The starting design was a 122-residue nanobody modelled against 8-oxo-dGTP diphosphatase, with its CDR2 and CDR3 loops spread over a patch of strands, loops and helix.

Target sequence: MKKINVVAAIIQCGEEILCVRRGPSKFNYISERYEFPGGKIEVDETKDNAIIREIKEELHLDIHGPTYFNTVDHQYPDFQITMHSFICLIDHKNITLTEHIDQQWLKIDELNNLDWAAADIPIVQKLQAEYIKG

Starting nanobody: DVQLVESGGGLVQPGGSLRLSCAASGFTFSDYIMGWFRQAPGKEREFIGAINQNGGSTYYAVSEKGRFTISRDNSKNTLYLQMNSLRPEDTAVYYCAALGRPRLNLSAAAYWGQGTLVTVSS

A model of the two together, with the target as the first chain:
């Protein structure tokens, strides 16, 4: 069983979170689904460097000071994914989608409006659970 | 007991600068996104900006472009606000707040300071 180790970014501008939509994929369970942007960790690369690099490549966005959020282990039909997520603040929404086919900036209570890839659902659930302070 | 104690306020002439400090105790300071607010006489409390847990990124309200800088020193459990080019309209009580963890929450701060008065007058 193929196993991949990835990083993902929860990018906040104010109280809104960037959600991106994947393009078509041969794997129907992730094709055109929404996700948090990110990618594979390269050999000898730290998770912090991986997420900064991936976000620069995928969004033309410079992020700084990512903070760890959670790790999701998920079994898809064709591969297993371990995804490490990080939260980042930015103060602007100037991004360029280089690989994704759509973007939305949503508040926490709007996240369930999207059709998420399964591995990203635990991230959404944790964001909603930990934010409930009134 | 959680405490957020602001200091560094006072009287300053227009065009001047002032650096506010916020000393935190009773909670794990480095776990929180921290921010600054102000309340001018007769007005509602206004958000100024926030800084993430490790100090690596910031978010500022549009109205405060370029004049104010937020920083933090986690080794000293202290949040800072550097204010430059001050104007009479900046006269207000300035508050620090613990805004959220792990993400920014502007609608429900966890902890508030008691405030420090800044008066800009000639």
């Amino acid at each position: 069983m193929k196993k991949i180790n990835v990083v993902a970014a929860i990018i906040q501008c104010g109280e809104e979170i960037l959600c991106v939509r994947r393009g078509p994929s041969k794997f129907n369970y992730i094709s055109e689904r929404y996700e948090f942007p990110g990618g594979k960790i390269e050999v000898d690369e730290t998770k912090d460097n991986a997420i900064i690099r991936e976000i620069k490549e995928e969004l033309h966005l410079d992020i700084h000071g990512p903070t760890y959020f959670n790790t999701v282990d998920h079994q898809y039909p064709d591969f297993q994914i371990t995804m490490h997520s990080f939260i980042c603040l930015i103060d602007h929404k100037n991004i360029t989608l280089t690989e994704h086919i759509d973007q939305q900036w949503l508040k926490i209570d709007e996240l369930n409006n999207l059709d998420w890839a399964a591995a990203d659902i635990p991230i959404v659930q944790k964001l909603q659970a930990e934010y409930i302070k009134g | 007991d959680v405490q957020l104690v602001e200091s560094g306020g006072g009287l300053v002439q227009p065009g001047g600068s002032l650096r506010l400090s916020c000393a935190a105790s009773g909670f794990t300071f480095s776990d929180y996104i921290m921010g600054w607010f102000r309340q001018a006489p007769g007005k509602e409390r206004e958000f100024i900006g926030a800084i993430n847990q490790n100090g690596g990124s910031t978010y500022y309200a549009v109205s405060e472009k370029g004049r104010f800088t937020i920083s933090r020193d986690n080794s000293k459990n202290t949040l800072y606000l550097q204010m430059n080019s001050l104007r009479p309209e900046d006269t207000a009580v300035y508050y620090c707040a613990a805004l959220g963890r792990p993400r920014l929450n502007l609608s429900a701060a966890a902890y508030w300071g008691q405030g420090t008065l800044v008066t800009v007058s000639s």

Residues are numbered sequentially along each chain, not by an antibody scheme. All structures and binding effects described here were computed, not measured.

In CDR2, binder Asn52 and Asn54 hydrogen-bonded to the backbone of target Gly65, and Gln53 lay against target Thr67. Binder Asn52 and Ser57 rested on target Leu89, while Tyr59 covered target Cys13, Gly14 and Asp91. In CDR3, Pro102 met target Phe69, Ile87 and Glu130, and Arg103 reached target Ile108 and Tyr131. Binder Leu104 and Leu106 made backbone hydrogen bonds with target Gln12 and Glu15, respectively. Each candidate was an edit of the running best nanobody and was compared with it.

## Candidate 1: position 58

The edit p.Thr58Arg was predicted to be very damaging. Binder Thr58 had only grazed target Ile90 and Asp91, yet with arginine the nanobody could not be placed reliably on the target. Such faint contacts did not explain so large an effect. The starting design remained the running best.

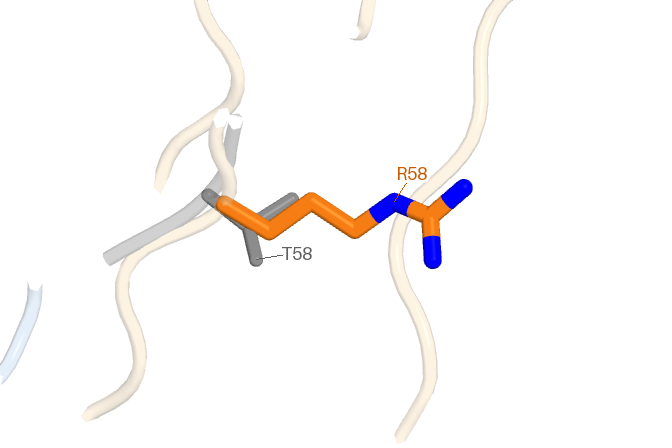
Close-up of p.Thr58Arg laid onto the earlier pose, with the old side chain gray and the new one orange; target residues, blue in other close-ups, are too distant to be drawn. Here and below, any dashes link polar atoms that lie close in one sampled model; only those that persist from model to model count as bonds in the text.

## Candidate 2: position 106

With p.Leu106His, the nanobody was predicted to bind far more weakly. Leucine had leaned on target Glu15 beside its backbone hydrogen bond, whereas the histidine variant had no dependable binding mode. A stiffer, more polar ring may have fitted this loop poorly. The edit was dropped.

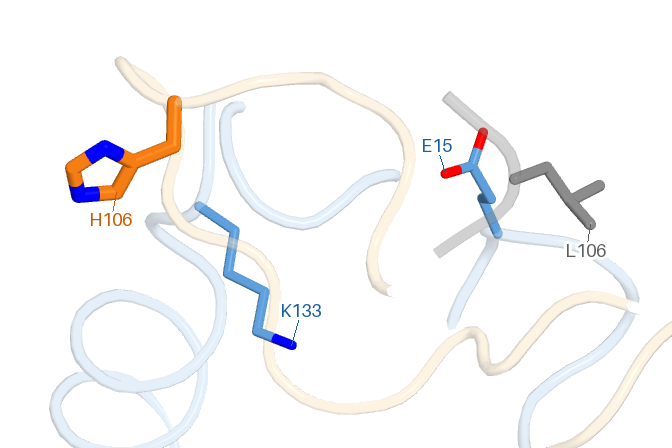
The edit p.Leu106His, overlaid on the earlier pose beside target Glu15 and Lys133.

## Candidate 3: position 102

The edit p.Pro102Met was expected to help greatly. Methionine kept proline's contacts with target Phe69 and Glu130 but not Ile87, and binder Ser57 gained a hydrogen bond to the backbone of target Leu89. Proline restricts the backbone, so replacing it may have let CDR3 settle while supplying a flexible side chain suited to an aromatic neighbour. This became the running best.

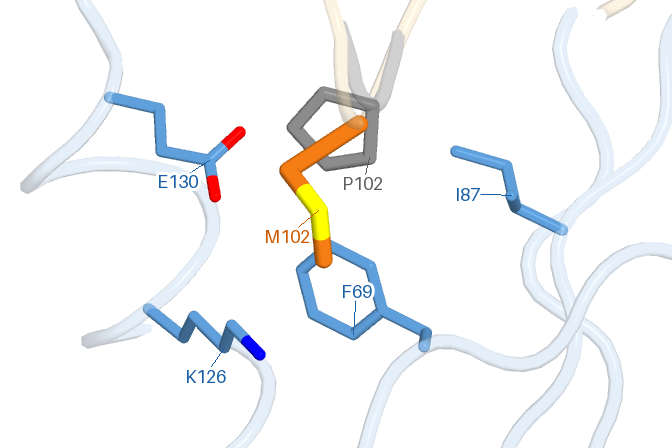
The edit p.Pro102Met among target Phe69, Ile87, Lys126 and Glu130.

## Candidate 4: position 57

In CDR2, p.Ser57Tyr was predicted to be very harmful. Serine had nestled against target Leu89 and bonded to its backbone; with tyrosine, no convincing complex emerged. Tyrosine also has a hydroxyl, but its ring probably held that group too far out and crowded the site. Serine stayed.

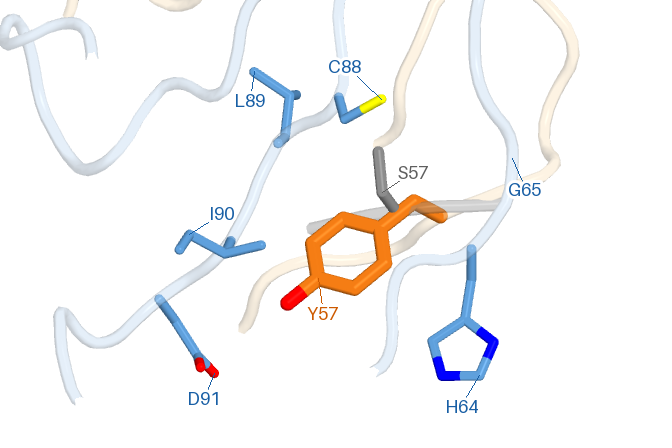
The edit p.Ser57Tyr with target His64, Gly65 and Cys88 through Asp91.

## Candidate 5: position 57

At the same site, p.Ser57Trp was expected to hurt severely. The close fit and hydrogen bond to target Leu89 gave way to an uncertain placement of the binder. Together with the tyrosine result, this suggested too little room for an aromatic ring, and the edit was discarded.

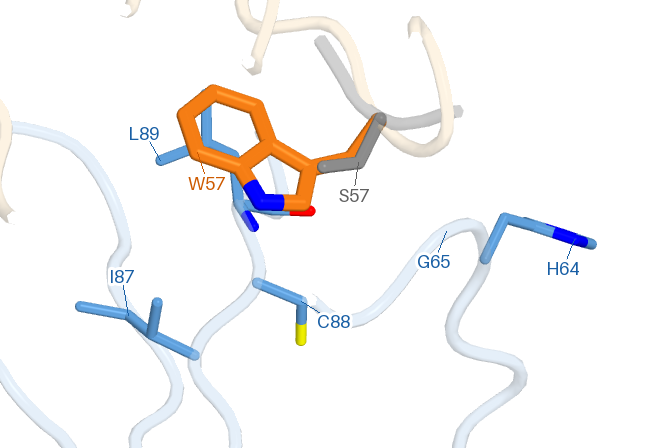
The edit p.Ser57Trp on the earlier pose, with target His64, Gly65, Ile87, Cys88 and Leu89.

## Candidate 6: position 50

The p.Ala50Ser candidate was predicted to bind much more weakly. Alanine had merely brushed target Leu89, but adding a hydroxyl left no trustworthy model of the complex. The contacts offered little explanation, although a polar group might have disturbed the base of CDR2. Alanine was retained.

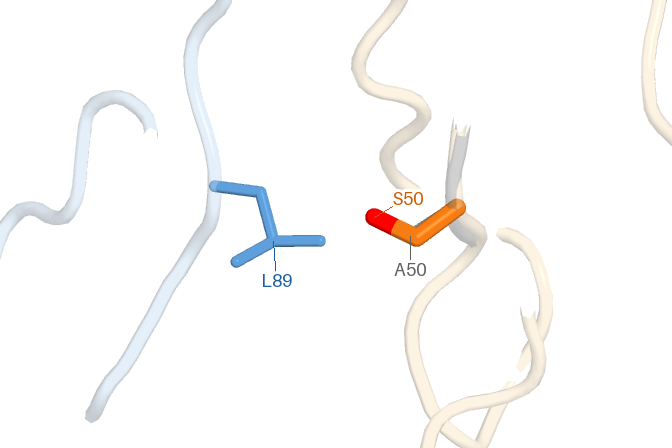
The edit p.Ala50Ser, superimposed on the earlier pose near target Leu89.

## Candidate 7: position 102

Introducing p.Met102Asp was predicted to be highly damaging. Methionine had lain against target Phe69 and Glu130, and the aspartate variant found no reliable position. A short acidic side chain would cover the aromatic ring poorly and could repel the glutamate. The running best kept methionine.

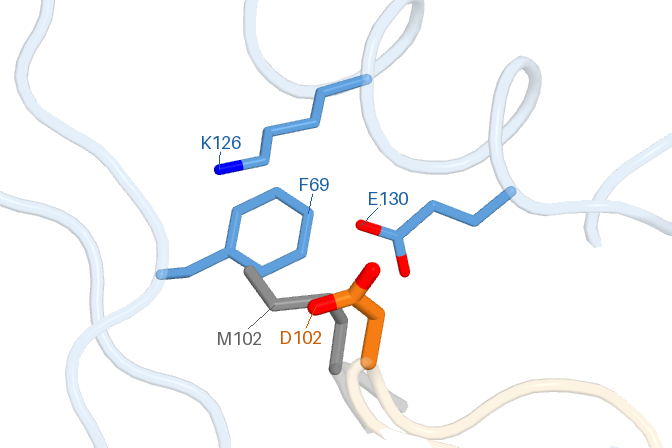
The edit p.Met102Asp on the earlier pose, facing target Phe69, Lys126 and Glu130.

## Candidate 8: position 106

The edit p.Leu106Tyr was expected to hurt greatly. Leucine touched target Glu15 in the running best, while tyrosine left the binding mode unresolved. As with histidine, a flat ring bearing a polar group seemed a poor substitute for a branched aliphatic chain. Leucine remained.

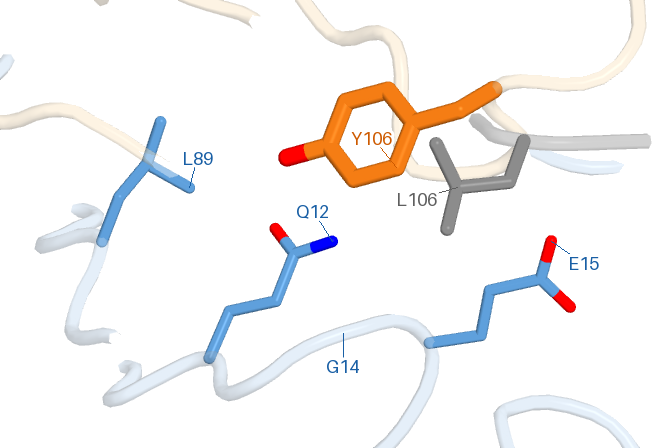
The edit p.Leu106Tyr near target Gln12, Gly14, Glu15 and Leu89.

## Candidate 9: position 104

A nanobody carrying p.Leu104Tyr was predicted to bind far more weakly. Leucine had fitted against target Gly14 and Leu89 and made a backbone hydrogen bond with target Gln12. The variant yielded no credible arrangement, perhaps because the longer ring could not fit where glycine allowed a close approach. It was set aside.

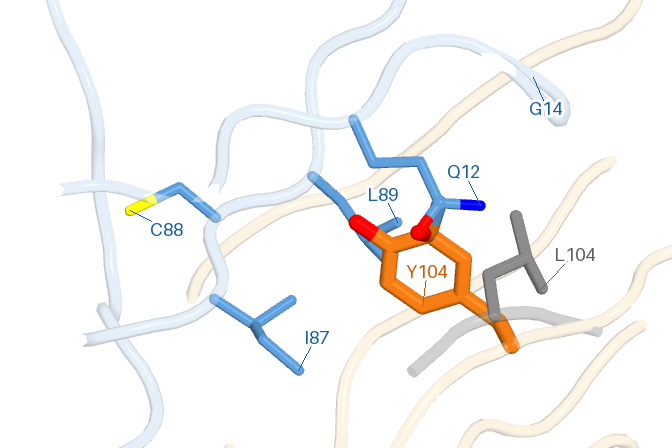
The edit p.Leu104Tyr amid target Gln12, Gly14, Ile87, Cys88 and Leu89.

## Candidate 10: position 52

The edit p.Asn52Asp was predicted to be severely harmful. Asparagine had touched target Leu89 and bonded to the backbone of target Gly65; with aspartate, the interface became uncertain. Aspartate has nearly the same shape but is charged and lacks the amide's hydrogen-bond donor, and either difference could have mattered. Asparagine was kept.

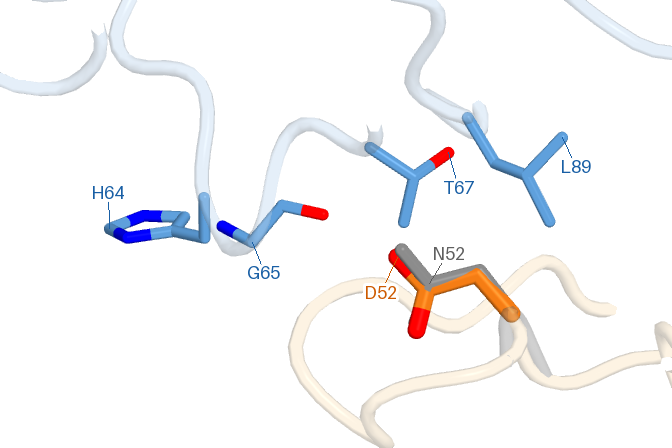
The edit p.Asn52Asp, laid onto the earlier pose with target His64, Gly65, Thr67 and Leu89.

## Candidate 11: position 58

Made this time alongside binder Met102, p.Thr58Arg was predicted to be advantageous. Threonine and arginine both only skimmed target Leu89, Ile90 and Asp91, so the contacts did not account for the gain. The contrast with candidate 1 could reflect the changed background or variability in the predictions. This candidate became the running best.

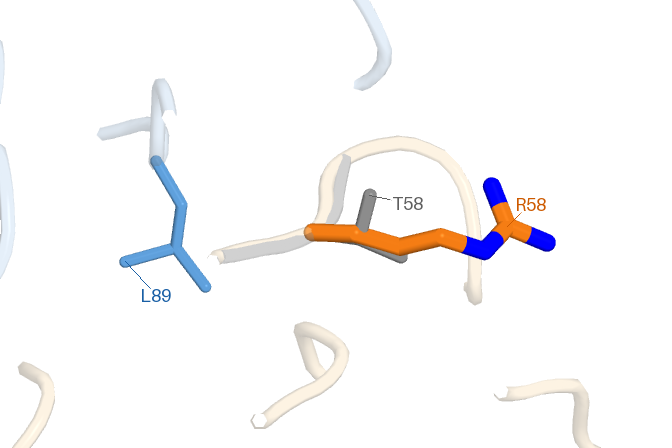
The edit p.Thr58Arg beside target Leu89.

## Candidate 12: position 103

With p.Arg103Val, the nanobody was predicted to bind more tightly. Arginine had stretched across target Ile108, Leu127 and Tyr131, whereas valine sat against target Phe69 and Leu127. Binder Asn105 also gained a hydrogen bond to the backbone of target Tyr131. A compact, uncharged side chain plausibly suited this hydrophobic patch and let the loop approach. The edit was carried forward.

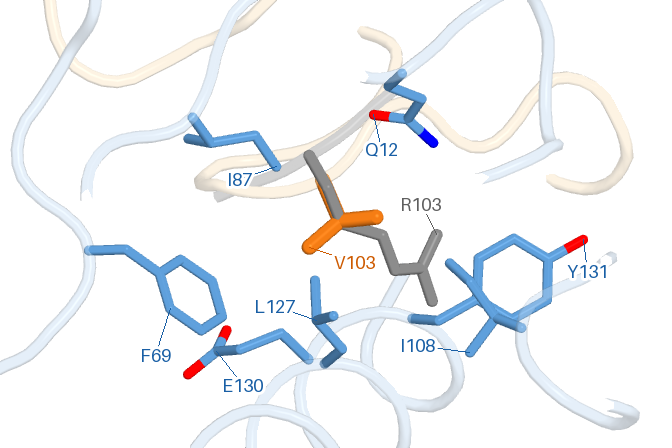
The edit p.Arg103Val, with surrounding target residues including Phe69, Ile108, Leu127 and Tyr131.

## Candidate 13: position 108

The edit p.Ala108Leu was predicted to be harmless, with no clear benefit. Binder Ala108 scarcely reached target Gly134, and leucine added only a glancing contact with target Ile132. The position appeared too peripheral for extra bulk to matter, and the running best was unchanged.

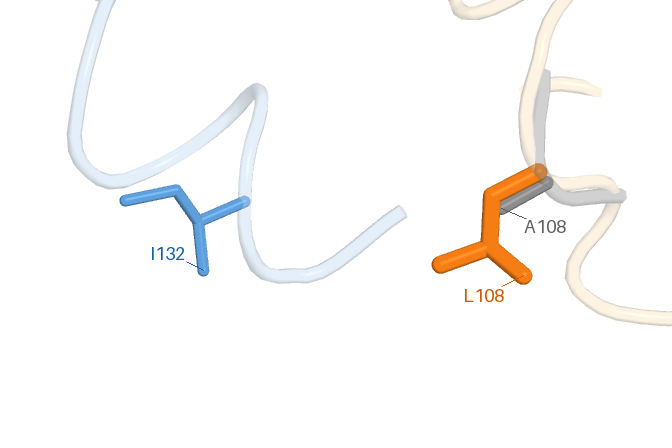
The edit p.Ala108Leu next to target Ile132.

## Candidate 14: position 59

Removing a hydroxyl through p.Tyr59Phe was expected to make little difference. Phenylalanine still covered target Cys13, Gly14 and Asp91, although it lost tyrosine's contact with target Leu89. The ring therefore seemed to matter more than the hydroxyl. Tyrosine stayed in the running best.

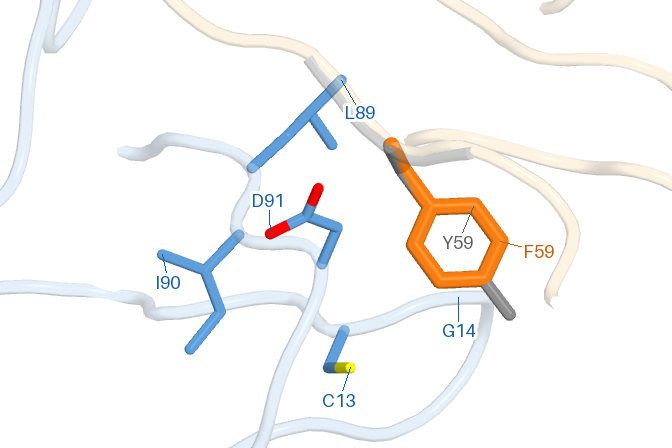
The edit p.Tyr59Phe against target Cys13, Gly14, Leu89, Ile90 and Asp91.

## Candidate 15: position 102

Repeated with binder Arg58 and Val103 present, p.Met102Asp was again predicted to be very harmful. Methionine now contacted target Lys126 as well as Phe69 and Glu130, but aspartate gave no well-defined complex. The nearby lysine apparently could not compensate for an acid beside the ring and the glutamate. The edit was rejected.

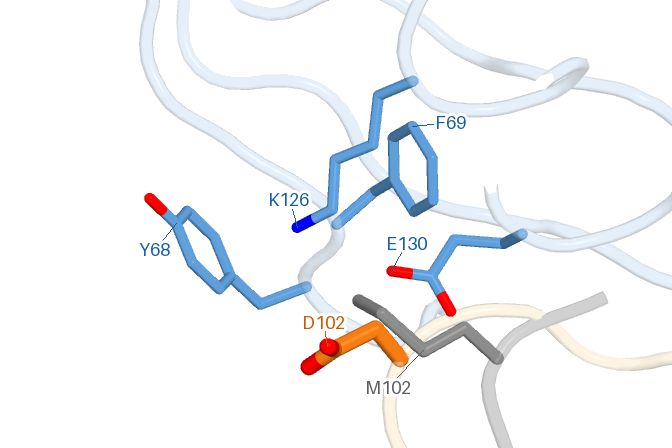
The edit p.Met102Asp with target Tyr68, Phe69, Lys126 and Glu130.

## Candidate 16: position 59

The edit p.Tyr59Lys was expected to hurt badly. Tyrosine had spanned target Cys13, Gly14, Leu89 and Asp91, and the lysine variant could not be positioned with confidence. Lysine might in principle pair with that aspartate, but its flexible chain probably could not replace the ring's broad surface. Tyrosine was retained.

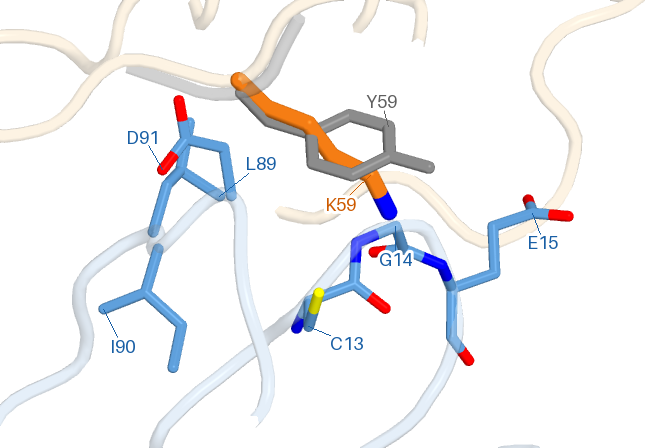
The edit p.Tyr59Lys on the earlier pose, with target Cys13 through Glu15 and Leu89 through Asp91.

## Candidate 17: position 102

In CDR3, p.Met102Asn was predicted to be tolerated, with essentially no net change. Asparagine kept contact with target Phe69 and Glu130, lost target Lys126 and added a hydrogen bond to the glutamate. Binder Val103 meanwhile exchanged target Phe69 for target Ile108. The new bond may have offset lost packing, and the result pointed to charge, more than size, as aspartate's problem. Methionine remained in the running best.

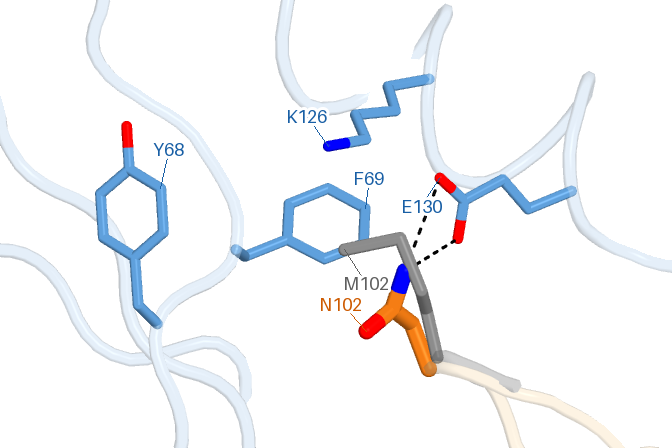
The edit p.Met102Asn beside target Tyr68, Phe69, Lys126 and Glu130.

## Candidate 18: position 58

The reversal p.Arg58Thr was predicted to be neutral. Either side chain made only marginal contact with target Leu89, Ile90 and Asp91. Arginine stayed in the running best, although it appeared dispensable in this background.

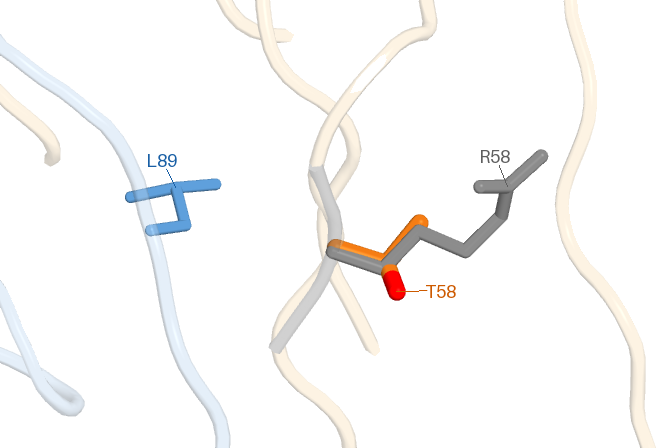
The edit p.Arg58Thr near target Leu89.

The best design overall was candidate 12, carrying p.Thr58Arg + p.Pro102Met + p.Arg103Val. It was predicted to bind far more tightly than the starting design, and its interface was modelled with confidence.

Final nanobody: DVQLVESGGGLVQPGGSLRLSCAASGFTFSDYIMGWFRQAPGKEREFIGAINQNGGSRYYAVSEKGRFTISRDNSKNTLYLQMNSLRPEDTAVYYCAALGRMVLNLSAAAYWGQGTLVTVSS

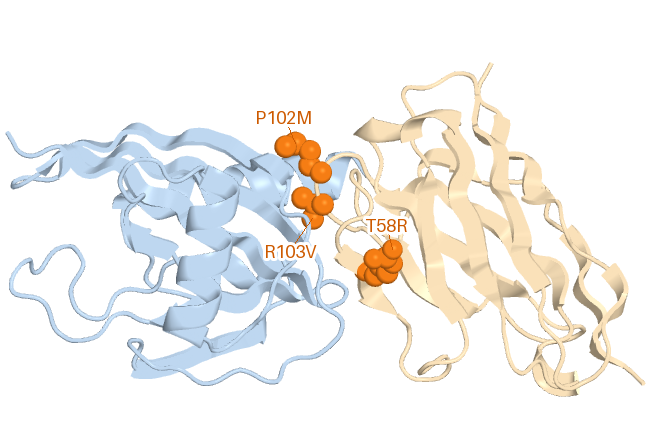
The final complex, with the target pale blue, the binder pale orange and the side chains changed by p.Thr58Arg + p.Pro102Met + p.Arg103Val as orange spheres.

Against this target, the predictions favored a binder that surrounded target Leu89 with closely fitting side chains and hydrogen-bonded to the exposed backbone nearby. In CDR2, that meant a neutral amide at position 52, a small serine at 57 and an aromatic ring, tyrosine or phenylalanine, at 59, with alanine preferred to serine at 50. Binder Asn54 and Asn105 also bonded to the target backbone, but neither was varied.

In CDR3, the predictions favored methionine or asparagine at 102, facing target Phe69 and Glu130, and a compact hydrophobic valine over arginine at 103. Leucine was preferred at both 104 and 106, along the target stretch from Gln12 to Glu15. Binder positions 58 and 108 lay at the margin, where arginine at 58 gave inconsistent results and leucine at 108 added nothing.

The choices predicted to be worth avoiding in the binder were negative charge at 52 or 102, proline at 102, lysine at 59, and aromatic rings in place of Ser57, Leu104 or Leu106.